The surface covered by the binder was a sheet of strands on a DUF469 domain-containing protein from Gammaproteobacteria, together with the target's C-terminal tail. It offered hydrophobic side chains, several acidic residues and a terminal lysine.

Target sequence: MAKEIGRSRRLRKKLYVGEFAIMGFEFTCKVDIDSDTQFEEFLEAFADVAEDKNLLISLDNDDEQFEGFVTSHDRYGSATEEDKAAIEAVLLAHSIVSDVEVSKLVDVFNEK

The binder was an antibody Fv with a heavy chain (HC) and a light chain (LC).

Starting design: VH: QITLKESGPTLVKPTQTLTLTCTFSGFISVTNVIMASWIRQPPGKALEWLASIFWNDVKFYNPSLKSRLTVTKDTSKNQVVLTMTNMDPVDTATYYCARGRIYYLAYWGQGTLVTVSS VL: DIQMTQSPSSLSTSVGDRVTITCRASQDISDYLAWYQQKPGKAPKLLIYDATSLRSGVASRFSGSGSGTDFTFTISSLQPEDVATYFCQQTYSYPYTFGQGTKLEIK

The two are predicted to dock like this:
Amino acid sequence: MAKEIGRSRRLRKKLYVGEFAIMGFEFTCKVDIDSDTQFEEFLEAFADVAEDKNLLISLDNDDEQFEGFVTSHDRYGSATEEDKAAIEAVLLAHSIVSDVEVSKLVDVFNEK
Amino acid sequence: QITLKESGPTLVKPTQTLTLTCTFSGFISVTNVIMASWIRQPPGKALEWLASIFWNDVKFYNPSLKSRLTVTKDTSKNQVVLTMTNMDPVDTATYYCARGRIYYLAYWGQGTLVTVSS
Amino acid sequence: DIQMTQSPSSLSTSVGDRVTITCRASQDISDYLAWYQQKPGKAPKLLIYDATSLRSGVASRFSGSGSGTDFTFTISSLQPEDVATYFCQQTYSYPYTFGQGTKLEIK
């Protein structure tokens, strides 16, 4: 298939660039993990937001320090500013969660 | 907290194929493994990145070793597998699996020493 | 490939002293640089990412600075438990290459 000088749509899709870039964001926070029922309520609320927005989340902790990365579960979807706002909101809504920091959107595979 | 453990042979003969498995455990209910990497370190030498695999099966390989490396994953088993063909004594190293949040390696396995010798 | 050059290759100093280690990239890598600590027989531990960001749970005596090609890792007051080899790594583009390391000892 003959193409112009630039990359074809098929190549952009295969390389995850241009309109096919996968965007994600990071966050960190501190969570009182010894708060029993409150901790369970937080995890449920957090999971509900992730499910509602079809987000793929990596969430880890060392003691009370939590680190997360968020992108879309959609094969060619990205995390959006609306997704960032929703995640930040659920983190700030729980008294056991403090020191919330959320990054800007980053391209997962390509030029930073 | 997710932990990583490398498993596989510790002694391999020259020309054989090495297969190493990284197993993840200790998940929090909402977590996924976004990216995993394999890194090696010859005794007393610098770390060398080998390969990375992402949740959507996007893979990156060290260009100098690309023809010898294959990385795959089995999400149902929480495993990532590295295959390296045509092993040579210079490939003797400690092999680590690690995962990052995207670009940097936040969590490492304990490593497994692989010796390549007749 | 982007080459990372660390200096010094080894350093011996006293408890309480300020320690400075530098890392230079063969091209502009913006702030995509990580610092790791590795003790003998152990896996590396990530201390600093994105050149200046201290990882959660890492002591505040550790810091990083720089951007572009020249980066600095600092321990403001050396403690006995800081004896280790320290590595930088560029995270700008694959392959994500490491510096050769700096072995830190106490006199």

All structures and outcomes here were computed, and none was checked by experiment. Numbering runs sequentially along each chain, and residues without HC or LC belong to the target. Each mutant was built on and compared with the baseline, the best design up to that point.

HC T31R with LC Y32E was predicted to be very harmful. The threonine in CDR-H1 had touched L59 and hydrogen-bonded to its backbone, while the tyrosine in CDR-L1 had rested against K112. The mutant could not be placed reliably on the target, so what the new charges did was unknown.

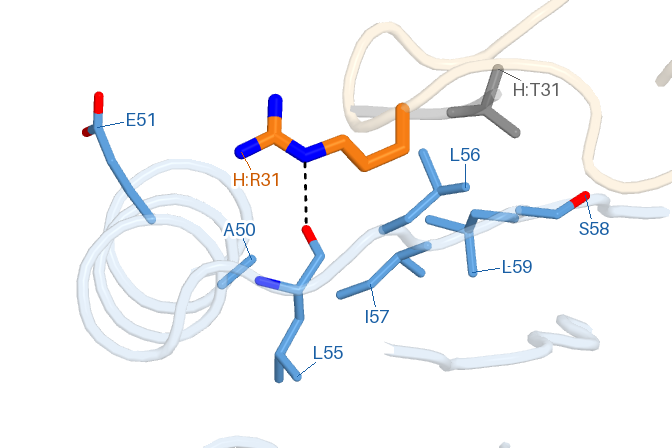
HC T31R near L56, I57, S58 and L59, with the old side chain gray, the new one orange and target residues blue. In every panel, a dashed line is a polar contact in that particular model; a bond that most other predictions lack is treated as absent in the text.

For HC F54L with HC W55L, the predicted effect was strongly negative. Both CDR-H2 rings had covered V108 and F109, and the tryptophan had also reached I22, L56 and T71. No trustworthy binding position emerged. Leucine kept the hydrophobic character but probably lacked the broad face needed to cover this patch.

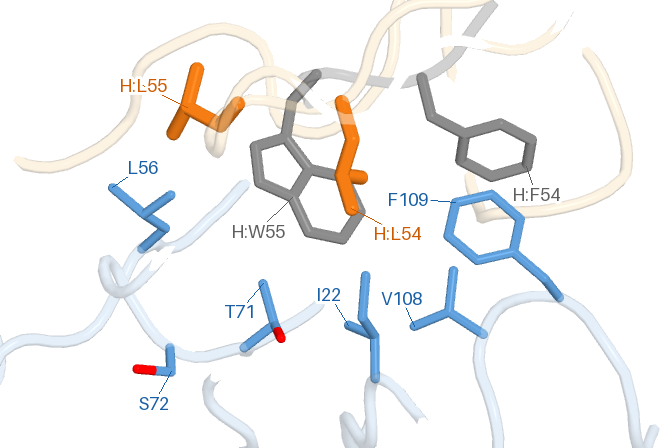
HC F54L and HC W55L with I22, L56, T71, V108 and F109.

HC R101M with LC Y49I was predicted to be helpful. The CDR-H3 arginine had formed salt bridges with E26 and E67, whereas methionine lay against D60, E67, G68 and F69. Nonpolar packing may have made up for the lost charge pairs. Framework position LC 49 made no lasting target contact either way, though an indirect contribution remained possible. Both changes entered the baseline.

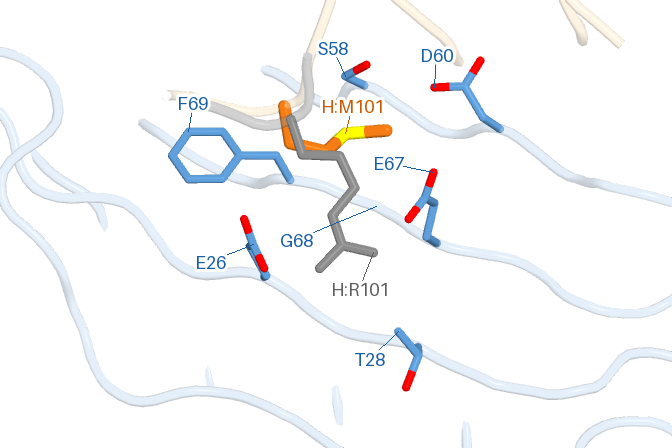
HC R101M among E26, D60, E67, G68 and F69.

Combining HC R99Q and LC Y32Q had a strongly negative predicted effect. The CDR-H3 arginine had hydrogen-bonded to S58 and paired with D60, but the shorter, neutral glutamine only grazed S58. K112 lost both the LC Y32 ring and a backbone hydrogen bond from LC Y92. New contacts between HC N56 and R75 apparently did not compensate.

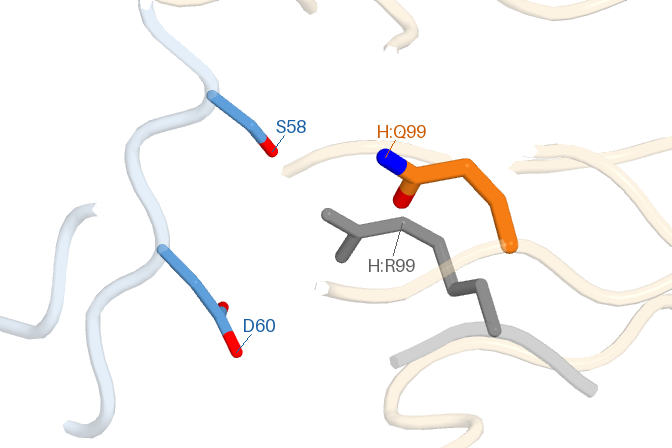
HC R99Q beside S58 and D60.

The mutant carrying HC T31Y and HC V58A was predicted to be very harmful. Tyrosine still touched L59 but lacked threonine's hydrogen bond to the backbone. In CDR-H2, alanine kept valine's partners, Y16 and F109, and elsewhere HC Y107 lost a hydrogen bond to E67. An oversized ring or thinner packing by alanine could each have contributed.

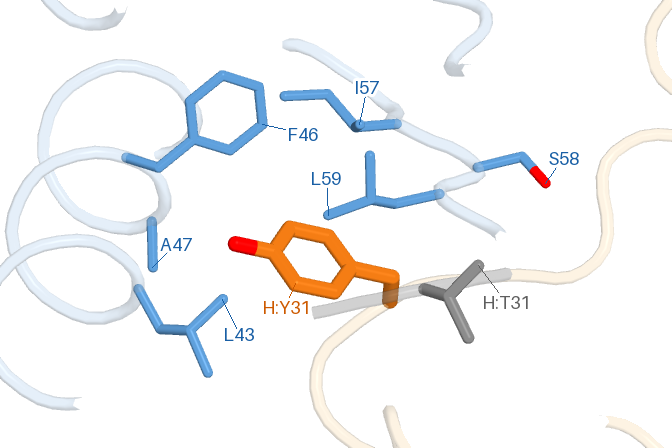
HC T31Y near F46, A47, I57 and L59.

The predicted effect of HC V58D with HC Y103R was negative. Aspartate gained a hydrogen bond to Y16 and a salt bridge with R75 but gave up F109. In CDR-H3, arginine merely brushed E111 where tyrosine had leaned on K112, and the bond from LC Y92 to K112 also disappeared. The new polar contacts seemed a poor exchange for a hold on the tail.

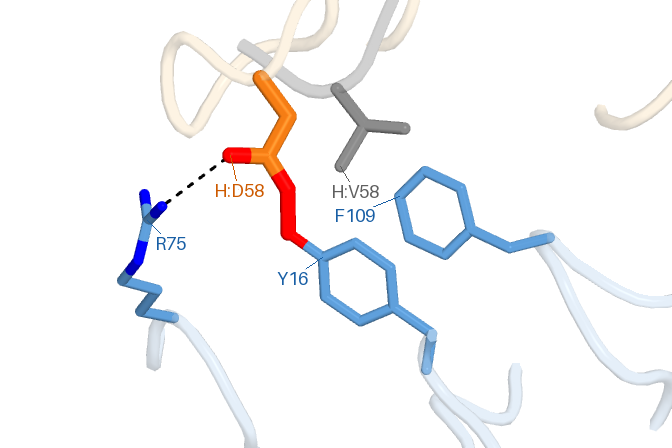
HC V58D with Y16, R75 and F109.

HC M101R with LC Y96R was predicted to be harmful. The restored HC arginine recovered its salt bridges with E26 and E67 and still touched F69. In CDR-L3, however, tyrosine's hydrogen bond to K112 gave way to no stable contact. A positive charge there plausibly suited the lysine poorly, although the two changes were not separated.

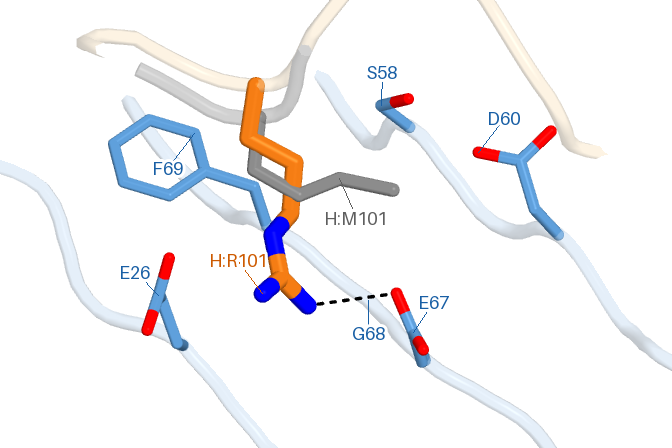
HC M101R among E26, D60, E67 and F69.

For HC I28V with HC G100L, the predicted effect was positive. Isoleucine in CDR-H1 had touched only L59, while the smaller valine also reached D60, N61 and F66. Leucine made no persistent target contact, but replacing a flexible glycine may have shaped CDR-H3. HC V33 gained L56 and HC M35 gained F69 as some neighboring contacts faded, suggesting that CDR-H1 had resettled. Both changes were carried forward.

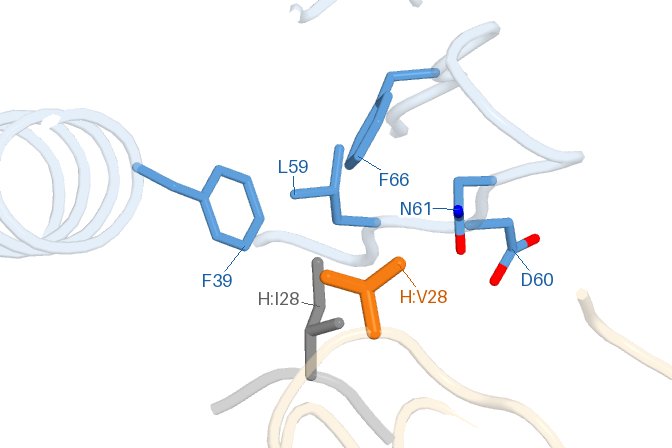
HC I28V beside L59, D60, N61 and F66.

Together, HC F54D and LC S56R were predicted to be very harmful. Aspartate kept F109 but lost V108, while the CDR-L2 arginine added a hydrogen bond to an existing contact with Q65. The likelier culprit was the aspartate, since a charge is costly to remove from water and set against hydrophobic side chains.

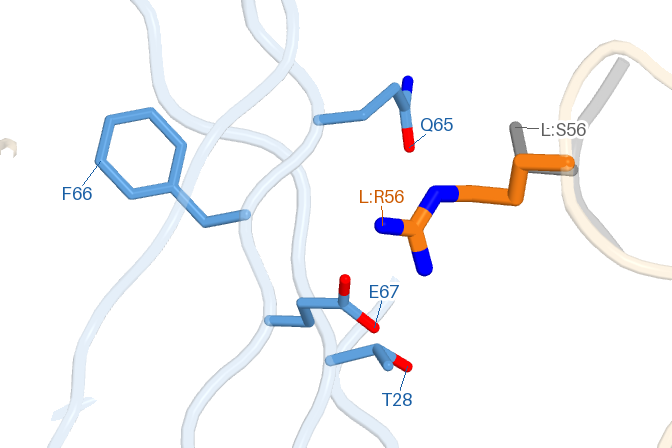
LC S56R near T28, Q65, F66 and E67.

HC W55F with LC Y94M had a negative predicted effect. Phenylalanine retained I22, L56, T71 and F109 but no longer reached F69 or V108. In CDR-L3, methionine lost tyrosine's faint contact with F109. The pattern suggested that tryptophan's size mattered as well as its aromatic character.

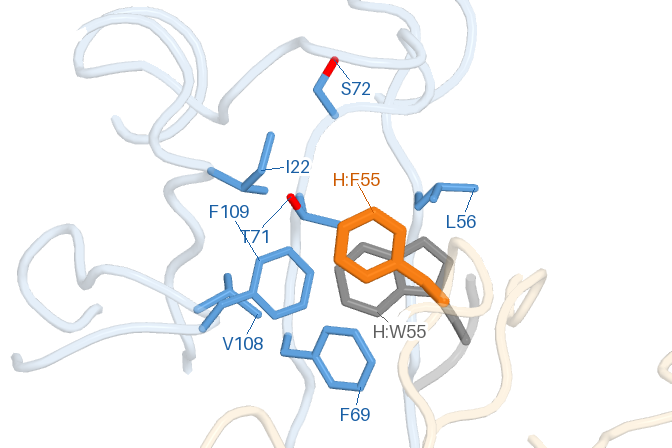
HC W55F with I22, L56, F69, T71, V108 and F109.

Pairing HC M35Y with LC S93R was predicted to be very harmful. Methionine in CDR-H1 had rested on F69, whereas tyrosine hydrogen-bonded to S58 instead. The CDR-L3 arginine added a salt bridge to serine's contact with E111. Meanwhile, HC W55 lost F109 and HC Y104 lost its bond to E67, perhaps because the rigid new ring disturbed the fit.

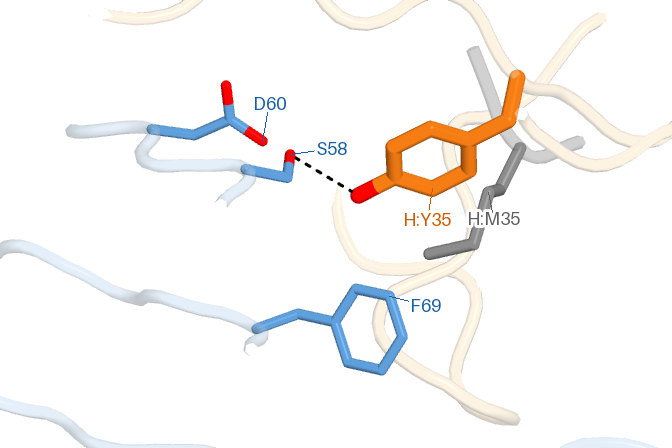
HC M35Y beside S58, D60 and F69.

HC T31I with LC S93R was predicted to be harmless but no improvement, so the baseline stayed. By this stage the threonine only skimmed I57 and L59, and isoleucine settled against I57. Arginine again paired with E111. Its tolerance here pointed to HC M35Y as the main problem in the preceding mutant.

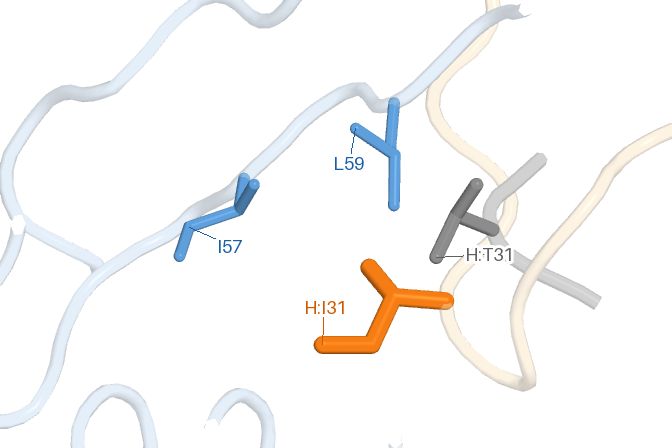
HC T31I next to I57 and L59.

With HC R99S and HC Y103I, the predicted effect was strongly negative. These changes removed the arginine that held S58 and D60 and the ring that lay on K112. The complex was too uncertain to show new contacts. As with glutamine earlier, losing the charge at HC 99 was a plausible but unisolated cause.

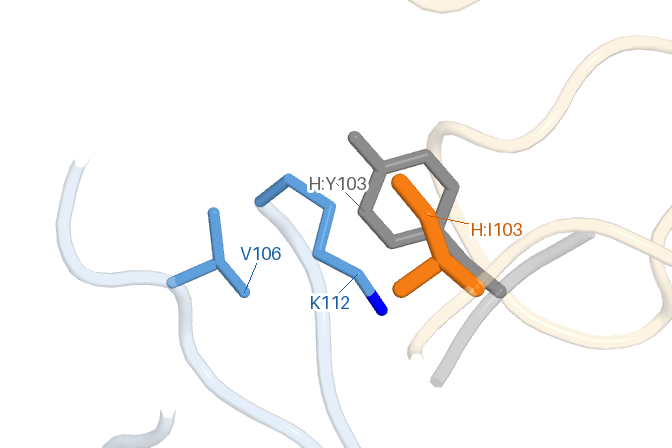
HC Y103I near V106 and K112, with the mutant superimposed on the earlier design's pose.

HC N56F with HC M101N was predicted to be harmful. In CDR-H2, phenylalanine traded glancing contacts with Y16 and F109 for packing on H73, D74 and R75. Asparagine at HC 101 scarcely reached E67, G68 and F69, which methionine had covered, and HC W55 lost F69. The short polar side chain may have left this part of the sheet underfilled.

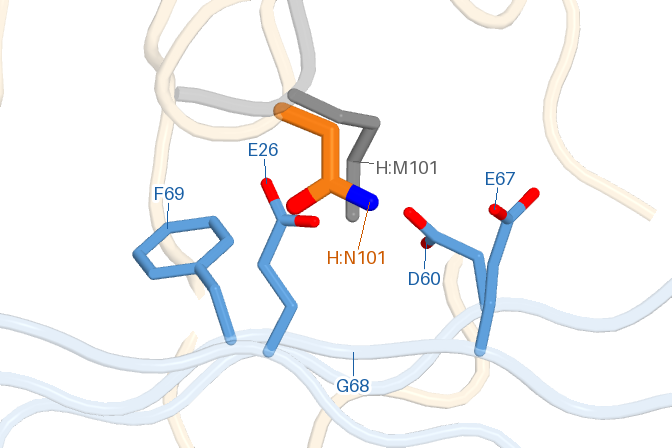
HC M101N among E26, E67, G68 and F69.

The predicted effect of HC V28I with HC M101R was neutral, and neither reversal was kept. Isoleucine held L59, N61 and F66 but lost D60. Arginine now hydrogen-bonded to S58 and paired with D60 instead of its original partners. Neither valine nor methionine therefore looked essential, which raised the possibility that HC L100 or LC I49 had helped indirectly.

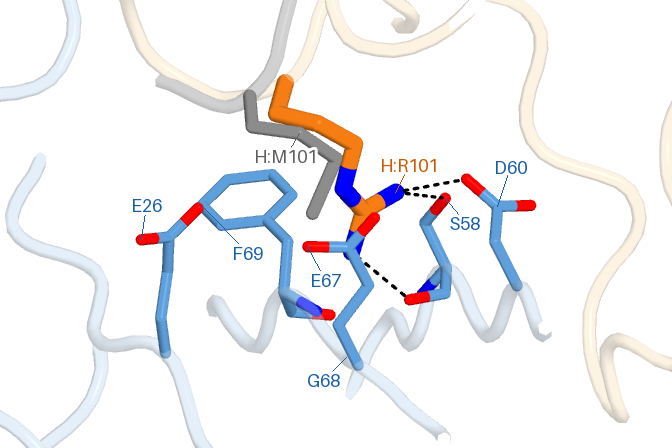
HC M101R with S58, D60, E67 and G68.

HC M101N with LC Y92E was predicted to be harmful. Asparagine again made only marginal contact where methionine had packed. The CDR-L3 glutamate preserved the backbone hydrogen bond with K112 but lost tyrosine's packing on it and brought a negative charge close to E111. Both poor filling and repulsion were plausible causes.

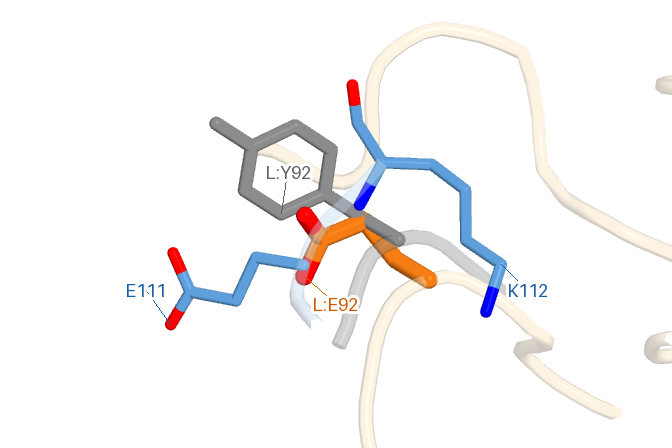
LC Y92E beside E111 and K112.

The best design overall carried HC I28V, HC G100L, HC R101M and LC Y49I, and their combined predicted effect relative to the start was strongly positive.

Final design: VH: QITLKESGPTLVKPTQTLTLTCTFSGFVSVTNVIMASWIRQPPGKALEWLASIFWNDVKFYNPSLKSRLTVTKDTSKNQVVLTMTNMDPVDTATYYCARLMIYYLAYWGQGTLVTVSS VL: DIQMTQSPSSLSTSVGDRVTITCRASQDISDYLAWYQQKPGKAPKLLIIDATSLRSGVASRFSGSGSGTDFTFTISSLQPEDVATYFCQQTYSYPYTFGQGTKLEIK

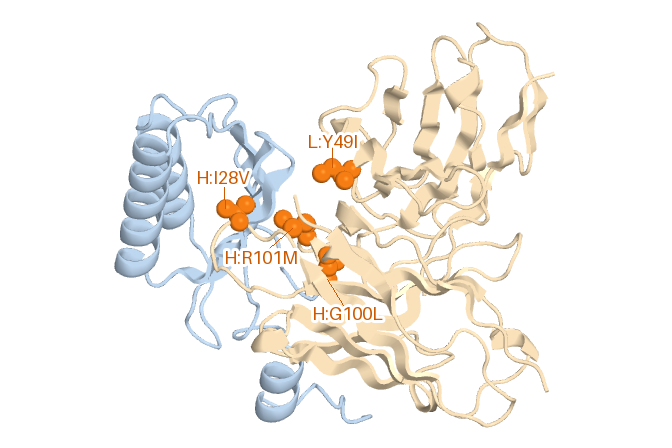
The final complex, with the target pale blue, the binder pale orange and side chains that differ from the start as orange spheres.

Because changes came in pairs, the preferences of single positions remained inferences. The predictions favored large aromatics at HC 54 and HC 55 over V108 and F109, with tryptophan extending to I22, L56, F69 and T71, and valine at HC 58 against Y16 and F109. On the sheet, they favored arginine at HC 99 for S58 and D60, methionine at HC 35 for F69, and valine or isoleucine at HC 28. HC 101 was best served by a long side chain, either methionine or, alongside HC L100, arginine. Around K112, they favored keeping the tyrosines at HC 103, LC 32, LC 92 and LC 96.

The predictions disfavored shrinking or charging the hydrophobic CDR-H2 residues, putting tyrosine at HC 31 or HC 35, and using shorter polar side chains at HC 99 or HC 101. An added salt bridge or hydrogen bond generally did not make up for lost packing on the sheet and tail.